Our target is a zinc peptidase from Burkholderiaceae, possibly a single domain of a larger protein: MPKMRAFEALSSYWDGNLPVDSLKIARALKVRVHAKHDLGDALGSFELINGQACICINPKGFERRHRFVIAHELGHFLLRHGDRFVDTSREMTAGHYDVCERQANTFALELLMPRFAVDKSIMKRDITDFNELTNLFGVPEKAMHYRLRKLGWVK

Our starting design is a minibinder of 92 residues: SERELKREDKELIFKRLDEYLKDIEEFIEFRNRRLKRELRRYERSGGKDKEIGRRIGRLRFMIEDQEEDFAEFKKKRKEIKKELKELDEEEE

In silico complex, binder last:
């Protein structure tokens, strides 16, 4: 289901460019995205406020982290996980036992690093350098490495 | 309204599914051709080259995983086609 929801979002709102602009996709879905300085240890949050979907991000991160955090929170929205989520670095860690957090992570990976785009980059464009792939997709290095492992491109 | 966007979204998703399913088939074929080459190399090694064996296992896993994606997306395309047909019949 996370794979299908990510595909639907990409089909409807992605302009085809890499990096995938999760902020632009969120805005096309009428989701408000704000920077909040008082998120504490959270990297981001999702909340429905009077029927309005809102994502808040911790501005202390880098663009690649923000891109991933927005995609993760957008996952909670599109997968209909509930009305409120507050996400720390623990929620972004592989092996999290909470089904909603695992699904949101899977959604983010599928949205930002679609298999067809990764496969095409490697097989047809001969982009095989890890740093080049990470820069091309504009995601944190750990996310790119995890994705490549899951798609069978690295050990 | 959500209803109007829903029909337009369905049409766009349907078109994208056709394109994506074709891409999936192409990449599965690419991986199957590579799998056949690795199987021949493995056989020539007497079935003892562990690195070739690991690549074969990974290729099989990737093909099976992508075949699951193909089946899931093909089912979704069928559902959307049915929904669009039902909408057309309501307009008649």
């Amino acid at each position: 289901m996370p794979k299908m929801r990510a595909f639907e979002a990409l089909s409807s709102y992605w302009d085809g460019n890499l990096p995938v602009d999760s902020l632009k996709i969120a805005r096309a879905l009428k989701v408000r995205v704000h920077a909040k300085h008082d998120l504490g240890d959270a990297l981001g949050s999702f909340e429905l406020i009077n029927g309005q979907a809102c994502i808040c991000i911790n501005p202390k991160g880098f663009e690649r982290r923000h891109r991933f955090v927005i995609a993760h929170e957008l996952g909670h929205f599109l997968l209909r996980h509930g009305d409120r989520f507050v996400d720390t670095s623990r929620e972004m860690t592989a092996g999290h036992y909470d089904v909603c957090e695992r699904q949101a992570n899977t959604f983010a990976l599928e949205l930002l690093m679609p298999r067809f785009a990764v496969d095409k980059s490697i097989m047809k464009r001969d982009i095989t350098d890890f740093n080049e792939l990470t820069n091309l997709f504009g995601v944190p290095e750990k996310a790119m490495h995890y994705r490549l492992r899951k798609l069978g491109w690295v050990k | 309204s959500e209803r109007e966007l829903k029909r337009e979204d369905k049409e766009l998703i349907f078109k994208r599914l056709d394109e994506y399913l074709k891409d999936i088939e192409e990449f599965i074929e690419f991986r199957n051709r590579r799998l056949k080459r690795e199987l021949r190399r493995y056989e020539r090694s007497g079935g003892k080259d562990k690195e070739i064996g690991r690549r074969i296992g990974r290729l099989r896993f990737m093909i099976e995983d992508q075949e699951e994606d193909f089946a899931e997306f093909k089912k979704k395309r069928k559902e959307i086609k049915k929904e669009l047909k039902e909408l057309d019949e309501e307009e008649e």

The binder lays two helices across a largely helical site. On the target we find a hydrophobic patch at Met4, Phe7 and Phe116, another exposed methionine at Met123, and charged neighbors including Lys3, Arg115, Asp119 and Lys124. A loop from Gly152 to Lys155 borders the site.

Every structure and outcome here is computed, and none comes from a binding measurement. Each candidate is made by mutating the best binder so far, which we call the incumbent, and is compared with it.

## Candidate 1: R34Y

We begin with R34Y, in the binder's first helix. Predicted affinity for the target falls sharply relative to the incumbent. Arg34 only grazes the target's Trp153, and with tyrosine there, the binder cannot be placed reliably. A rigid ring may fit this edge less well than a flexible, charged chain. We keep the starting design.

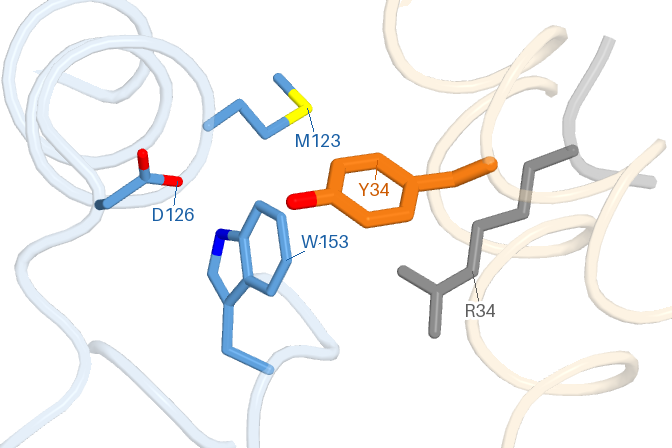
R34Y near the target's Met123, Asp126 and Trp153, with the old side chain gray, the new one orange and target residues blue. Each close-up shows one of several predicted models, with close polar atoms joined by dashes; the description keeps to bonds found in a majority of the models.

## Candidate 2: F27Q and F30Y

After F27Q and F30Y, both in the first helix, the modelled interface is plausibly far less stable. Phe27 lies against the target's Asp119, Lys120, Met123 and Lys124, while Phe30 also covers Met123. Both replacements make this contact surface more polar, which may be why no convincing complex emerges. We cannot separate their effects, and keep neither.

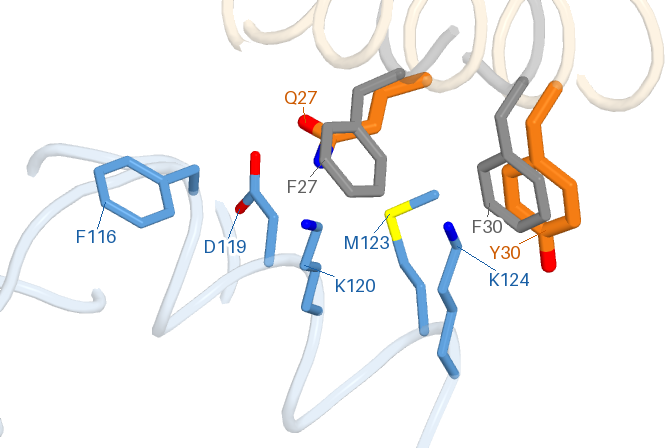
F27Q and F30Y beside the target's Asp119, Lys120, Met123 and Lys124.

## Candidate 3: E26Y

For E26Y, one residue before Phe27, we compute weaker binding to the target. Glu26 forms a salt bridge with the target's Lys124. Tyrosine has no negative charge to offer that lysine, a likely reason for the loss, although the variant's placement is too uncertain to inspect. The glutamate stays.

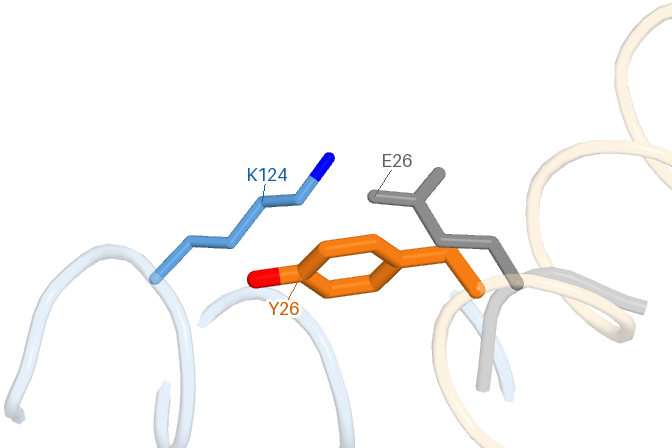
E26Y beside the target's Lys124.

## Candidate 4: R58W

Following R58W, in the second helix, predicted affinity is roughly maintained. Arg58 brushes the target's Arg149, Gly152 and Lys155, whereas tryptophan rests against Lys155. An aromatic ring is a reasonable partner for lysine, but this contact brings no evident benefit, so the incumbent stands.

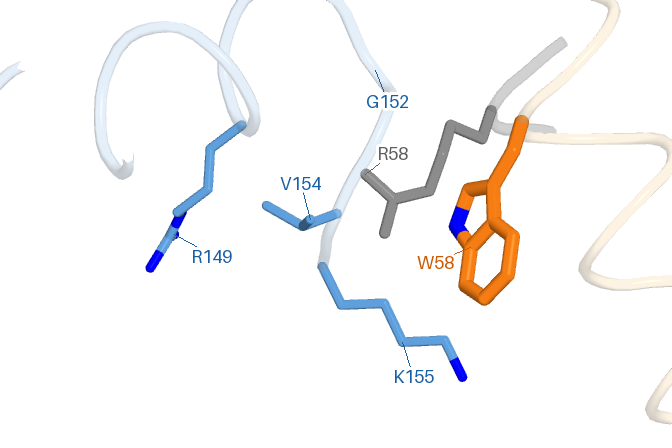
R58W near the target's Arg149, Gly152, Val154 and Lys155.

## Candidate 5: D65W and D69V

With D65W and D69V, the predicted interface is plausibly much less stable. These aspartates sit a turn apart on the second helix. Both form salt bridges with the target's Arg115, and Asp69 also pairs with its Lys3. Hydrophobic replacements would leave those positive charges without their partners, and the complex becomes uncertain. We discard the pair without knowing which loss matters more.

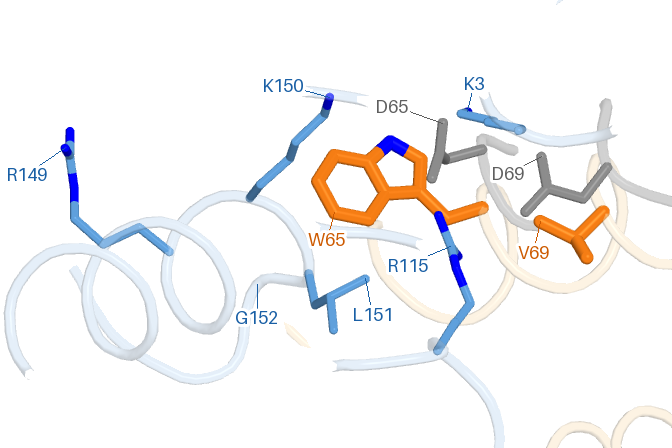
D65W and D69V with the target's Lys3, Arg115 and residues Arg149 to Gly152.

## Candidate 6: E72K and F73L

Further along that helix, E72K and F73L give much weaker computed binding. Glu72 leans on the target's Met4, and Phe73 covers both Met4 and Phe7. The variant has no dependable bound arrangement. Leucine may cover the patch less fully, or lysine may be unwelcome near the target's basic N-terminal region. Neither mutation goes forward.

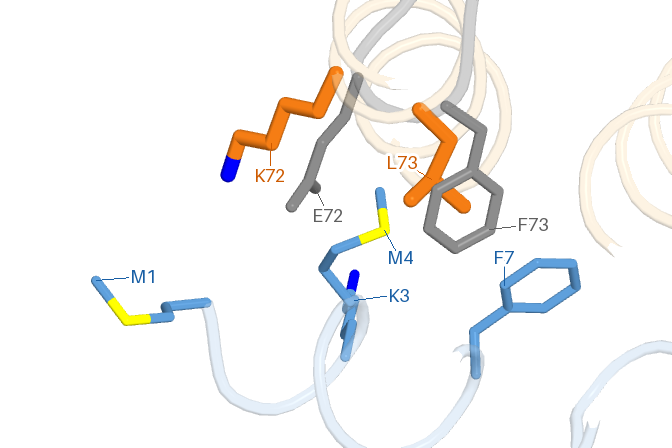
E72K and F73L laid onto the earlier design's pose, near the target's Met1, Lys3, Met4 and Phe7.

## Candidate 7: R16G and F30V

Following R16G and F30V, both in the first helix, predicted affinity increases. Arg16 rests on the target's Phe7 and Ser11, which glycine hardly reaches. Valine keeps the hydrophobic contact that Phe30 makes with the target's Met123. Smaller residues might let the helix settle more comfortably, but the contacts do not explain the gain, and we cannot credit either mutation alone. This pair gives us a new incumbent.

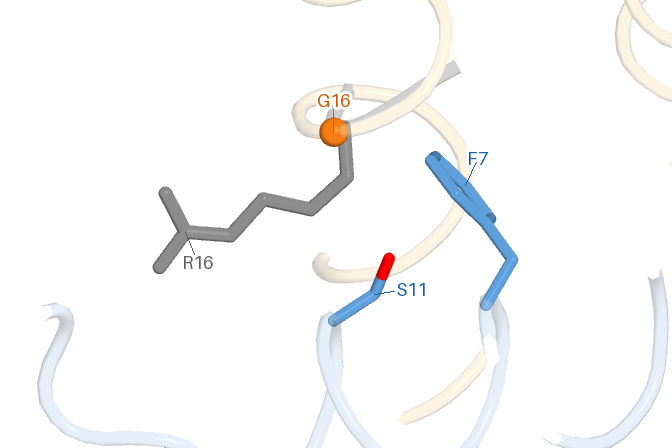
R16G beside the target's Phe7 and Ser11.

## Candidate 8: D9F and Q66Y

After D9F in the first helix and Q66Y in the second, the modelled interface is plausibly far less stable. Asp9 skims the target's Ser12 and Tyr13, and Gln66 lies along its Arg115. Two polar residues become bulky aromatics, and the binder's position is no longer well defined. This candidate alone cannot tell us which is responsible, and we set it aside.

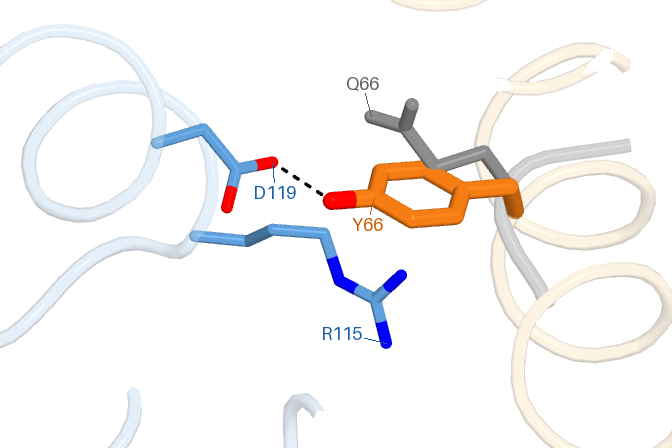
Q66Y near the target's Arg115 and Asp119.

## Candidate 9: V30A and F73Y

The calculation for V30A and F73Y gives much weaker binding. Val30 touches the target's Met123, while Phe73 now meets its Lys3, Met4 and Phe7. Alanine may be too short to cover the methionine, and tyrosine may push a hydroxyl into a hydrophobic contact. With no trustworthy complex, both remain guesses. The incumbent is unchanged.

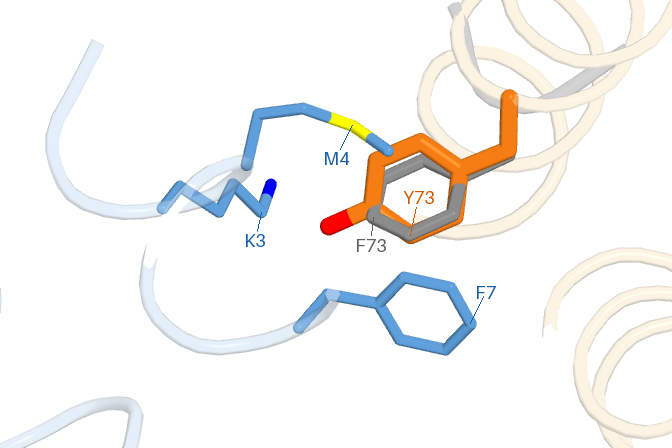
F73Y beside the target's Lys3, Met4 and Phe7.

## Candidate 10: K10L and Q66Y

With K10L and Q66Y, predicted affinity rises above the incumbent's. Position 10, in the first helix, makes no lasting target contact as either lysine or leucine. Tyr66 keeps glutamine's contact with the target's Arg115 and adds a hydrogen bond to Asp119, a sensible use of a ring and its hydroxyl. Elsewhere, the binder's Asp9 gains a hydrogen bond to the target's Ser12.

We carry both mutations forward, though neither is tested alone. Since tyrosine can be accommodated at 66, suspicion for candidate 8 shifts toward D9F.

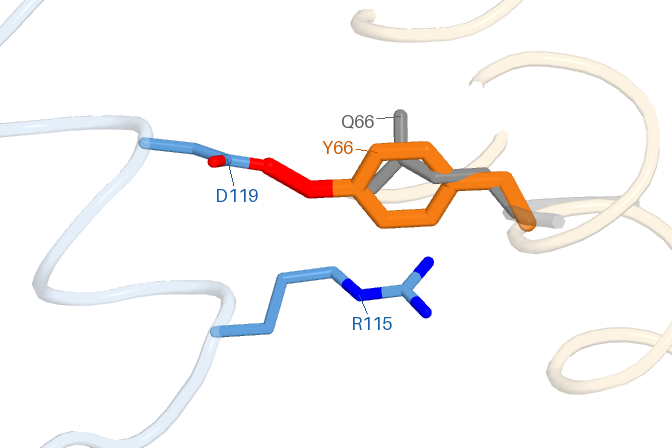
Q66Y with the target's Arg115 and Asp119.

## Candidate 11: E72F

After E72F, in the second helix, the computed interface is plausibly much less stable. Glu72 contacts the target's Met4, so phenylalanine might seem a natural partner, yet no reliable complex results. Both this candidate and the one carrying E72K remove an acid near the target's Lys3 and Arg5, suggesting that the charge may matter. We retain Glu72.

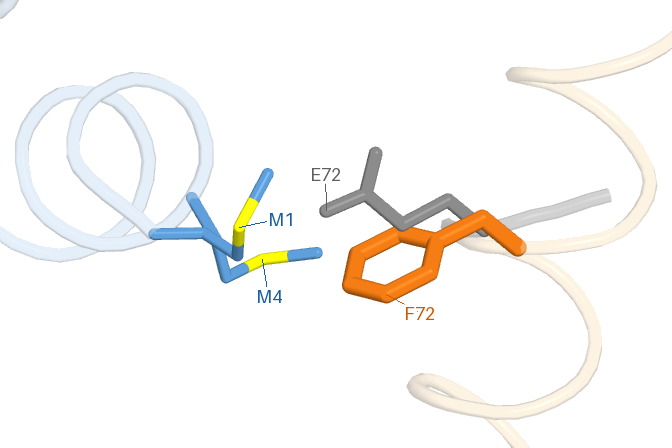
E72F laid onto the earlier design's pose, near the target's Met1 and Met4.

## Candidate 12: L12Y

For L12Y, early in the first helix, computed binding is far weaker. The binder's Leu12 makes only glancing contact with the target's Ser11 and Ser12, and the tyrosine variant cannot be positioned with any assurance. Perhaps the ring is too bulky beside these small residues. The incumbent holds.

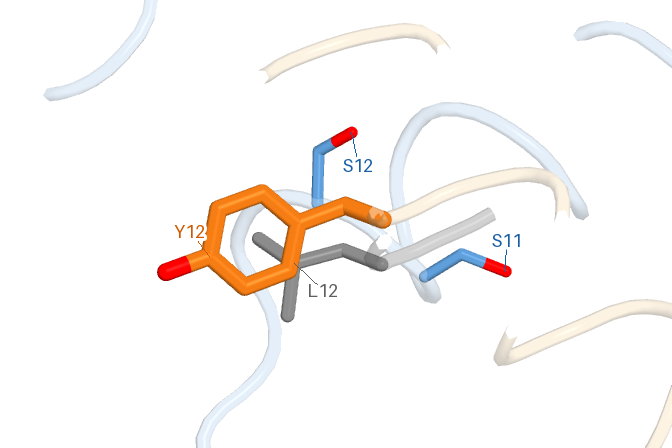
L12Y near the target's Ser11 and Ser12.

## Candidate 13: L17N

Following L17N, also in the first helix, predicted affinity decreases steeply. Leu17 sits against the target's Phe7. Asparagine still reaches that ring, but a polar amide is presumably a poor substitute for a hydrocarbon surface. The binder's Phe73 also loses contact with the target's Lys3. We drop this mutation.

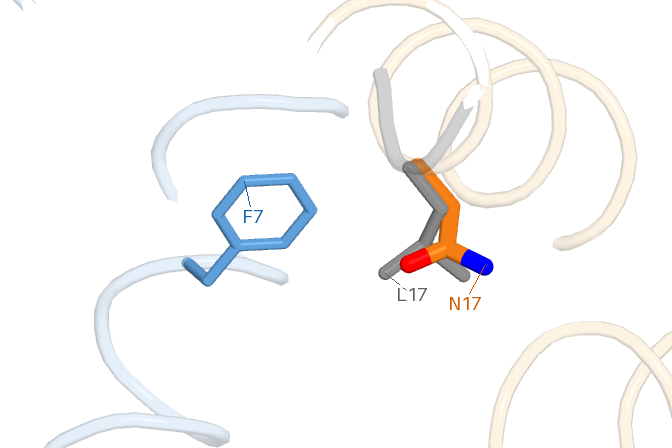
L17N beside the target's Phe7.

## Candidate 14: L12N

With L12N, the modelled interface is plausibly more stable. Like leucine, asparagine just brushes the target's Ser11 and Ser12, and the binder's Phe27 loses its contact with the target's Lys120. The contacts therefore offer no explanation. A small polar residue may simply suit this edge better than leucine or tyrosine. Asn12 joins the incumbent.

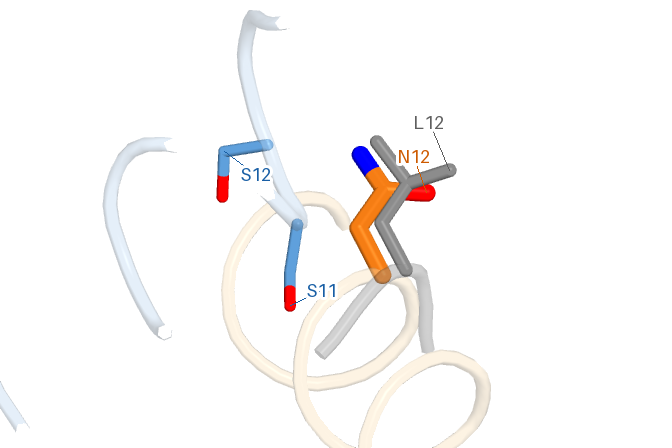
L12N near the target's Ser11 and Ser12.

## Candidate 15: L17I

For L17I, we compute tighter binding to the target. Isoleucine preserves the hydrophobic contact with the target's Phe7, but branches closer to the backbone than leucine does. Further along, the binder's Phe27 regains the target's Lys120 and Arg31 meets its Trp153, while Tyr66 gives up some packing against Asp119.

Taken with L17N, this suggests that position 17 needs a nonpolar side chain whose shape helps seat the helix. We carry Ile17 forward.

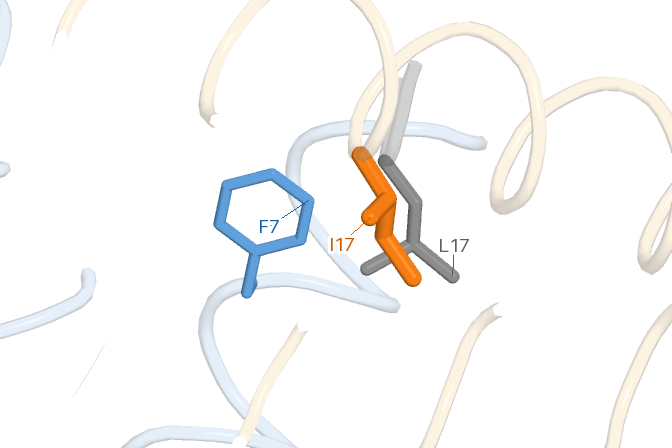
L17I beside the target's Phe7.

## Candidate 16: D9F and G16N

Following D9F and G16N, both in the first helix, predicted affinity drops far below the incumbent's. Phe9 touches the target's Ser12 but cannot make the aspartate's hydrogen bond. Asn16 reaches the target's Phe7 and Ser11 more fully than glycine and hydrogen-bonds to Ser11. The binder's Lys76 also moves away from the like-charged target Arg5. The lost bond to Ser12 is a possible cause, but these mutations arrive together, and we keep neither.

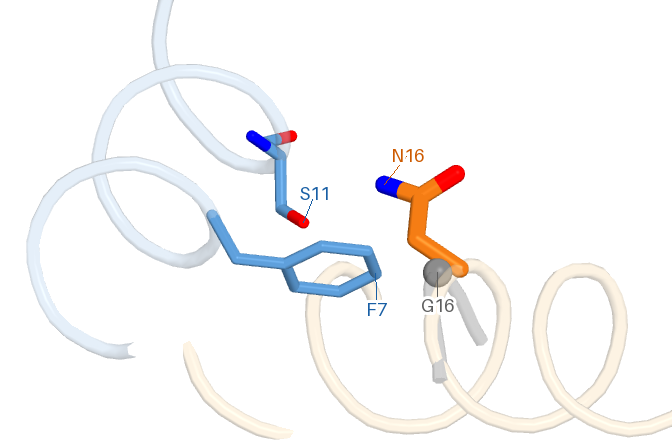
G16N with the target's Phe7 and Ser11.

## Candidate 17: D9F and M62F

After D9F and M62F, the predicted interface is plausibly far less stable. Phe9 again trades a hydrogen bond for simple contact with the target's Ser12. In the second helix, Phe62 keeps methionine's contacts with the target's Gly152 and Trp153 and adds Leu151, while the binder's Phe73 loses the target's Lys3. D9F is a recurring suspect, so we cannot judge M62F by itself. The incumbent remains.

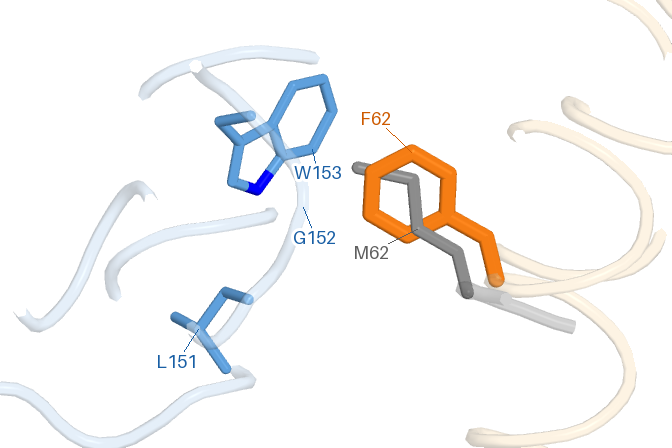
M62F beside the target's Leu151, Gly152 and Trp153.

## Candidate 18: G16N

For G16N alone, computed binding is essentially unaltered. Asparagine again fills out glycine's faint contact with the target's Phe7 and Ser11 and hydrogen-bonds to Ser11, and the binder's Lys76 again leaves the target's Arg5. These changes bring no net gain, so Gly16 stays. The comparison does point to D9F as the liability in candidate 16.

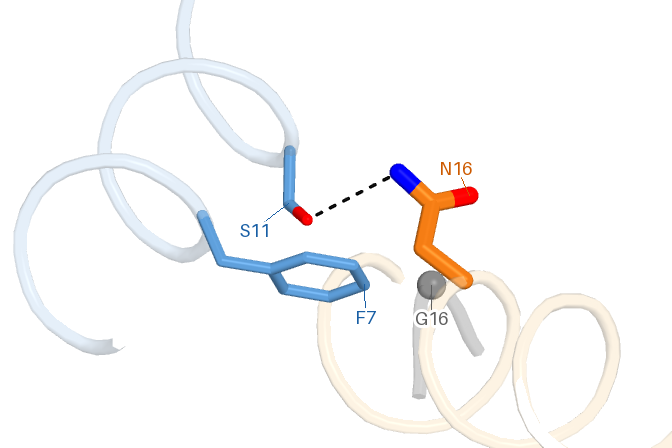
G16N near the target's Phe7 and Ser11.

## What the target asks of a binder

The best design is candidate 15, which carries K10L, L12N, R16G, L17I, F30V and Q66Y. It is predicted to bind far better than the starting design, with a confidently modelled interface.

Its sequence is: SERELKREDLENIFKGIDEYLKDIEEFIEVRNRRLKRELRRYERSGGKDKEIGRRIGRLRFMIEDYEEDFAEFKKKRKEIKKELKELDEEEE

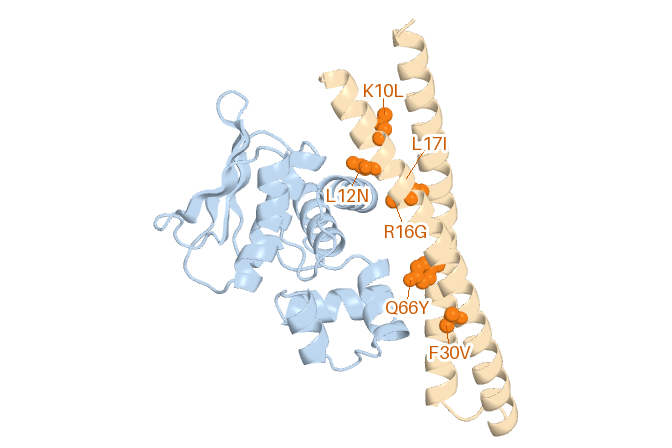
The whole final complex, with the target pale blue, the binder pale orange and side chains that differ from the start as orange spheres.

The predictions favor hydrophobic cover for the target's hydrophobic patches. The binder's Ile17, Tyr20 and Phe73 surround the target's Phe7, with Phe73 also reaching Met4, while Phe27 and Val30 cover the target's Met123. Shape appears to count too, since isoleucine outperforms leucine at 17.

Around these patches, they favor matched polar partners. That means keeping the binder's Glu26 opposite the target's Lys124, Asp65 and Asp69 opposite Arg115, and Glu72 beside Met4. Tyrosine at 66 can span the target's Arg115 and Asp119. Near the target's Ser11 and Ser12, small polar residues such as the binder's Asp9 and Asn12 are preferred, while position 16 accepts glycine or asparagine. The evidence for positions 27, 30, 65, 66, 69 and 73 comes only from paired mutations.

Finally, the predictions argue against a polar residue at binder position 17, against removing the acids that face the target's positive charges, and against aromatic rings at 9, 12, 26, 34 and 72. Extra contact alone, as with Trp58 or Asn16, is not enough to improve predicted binding.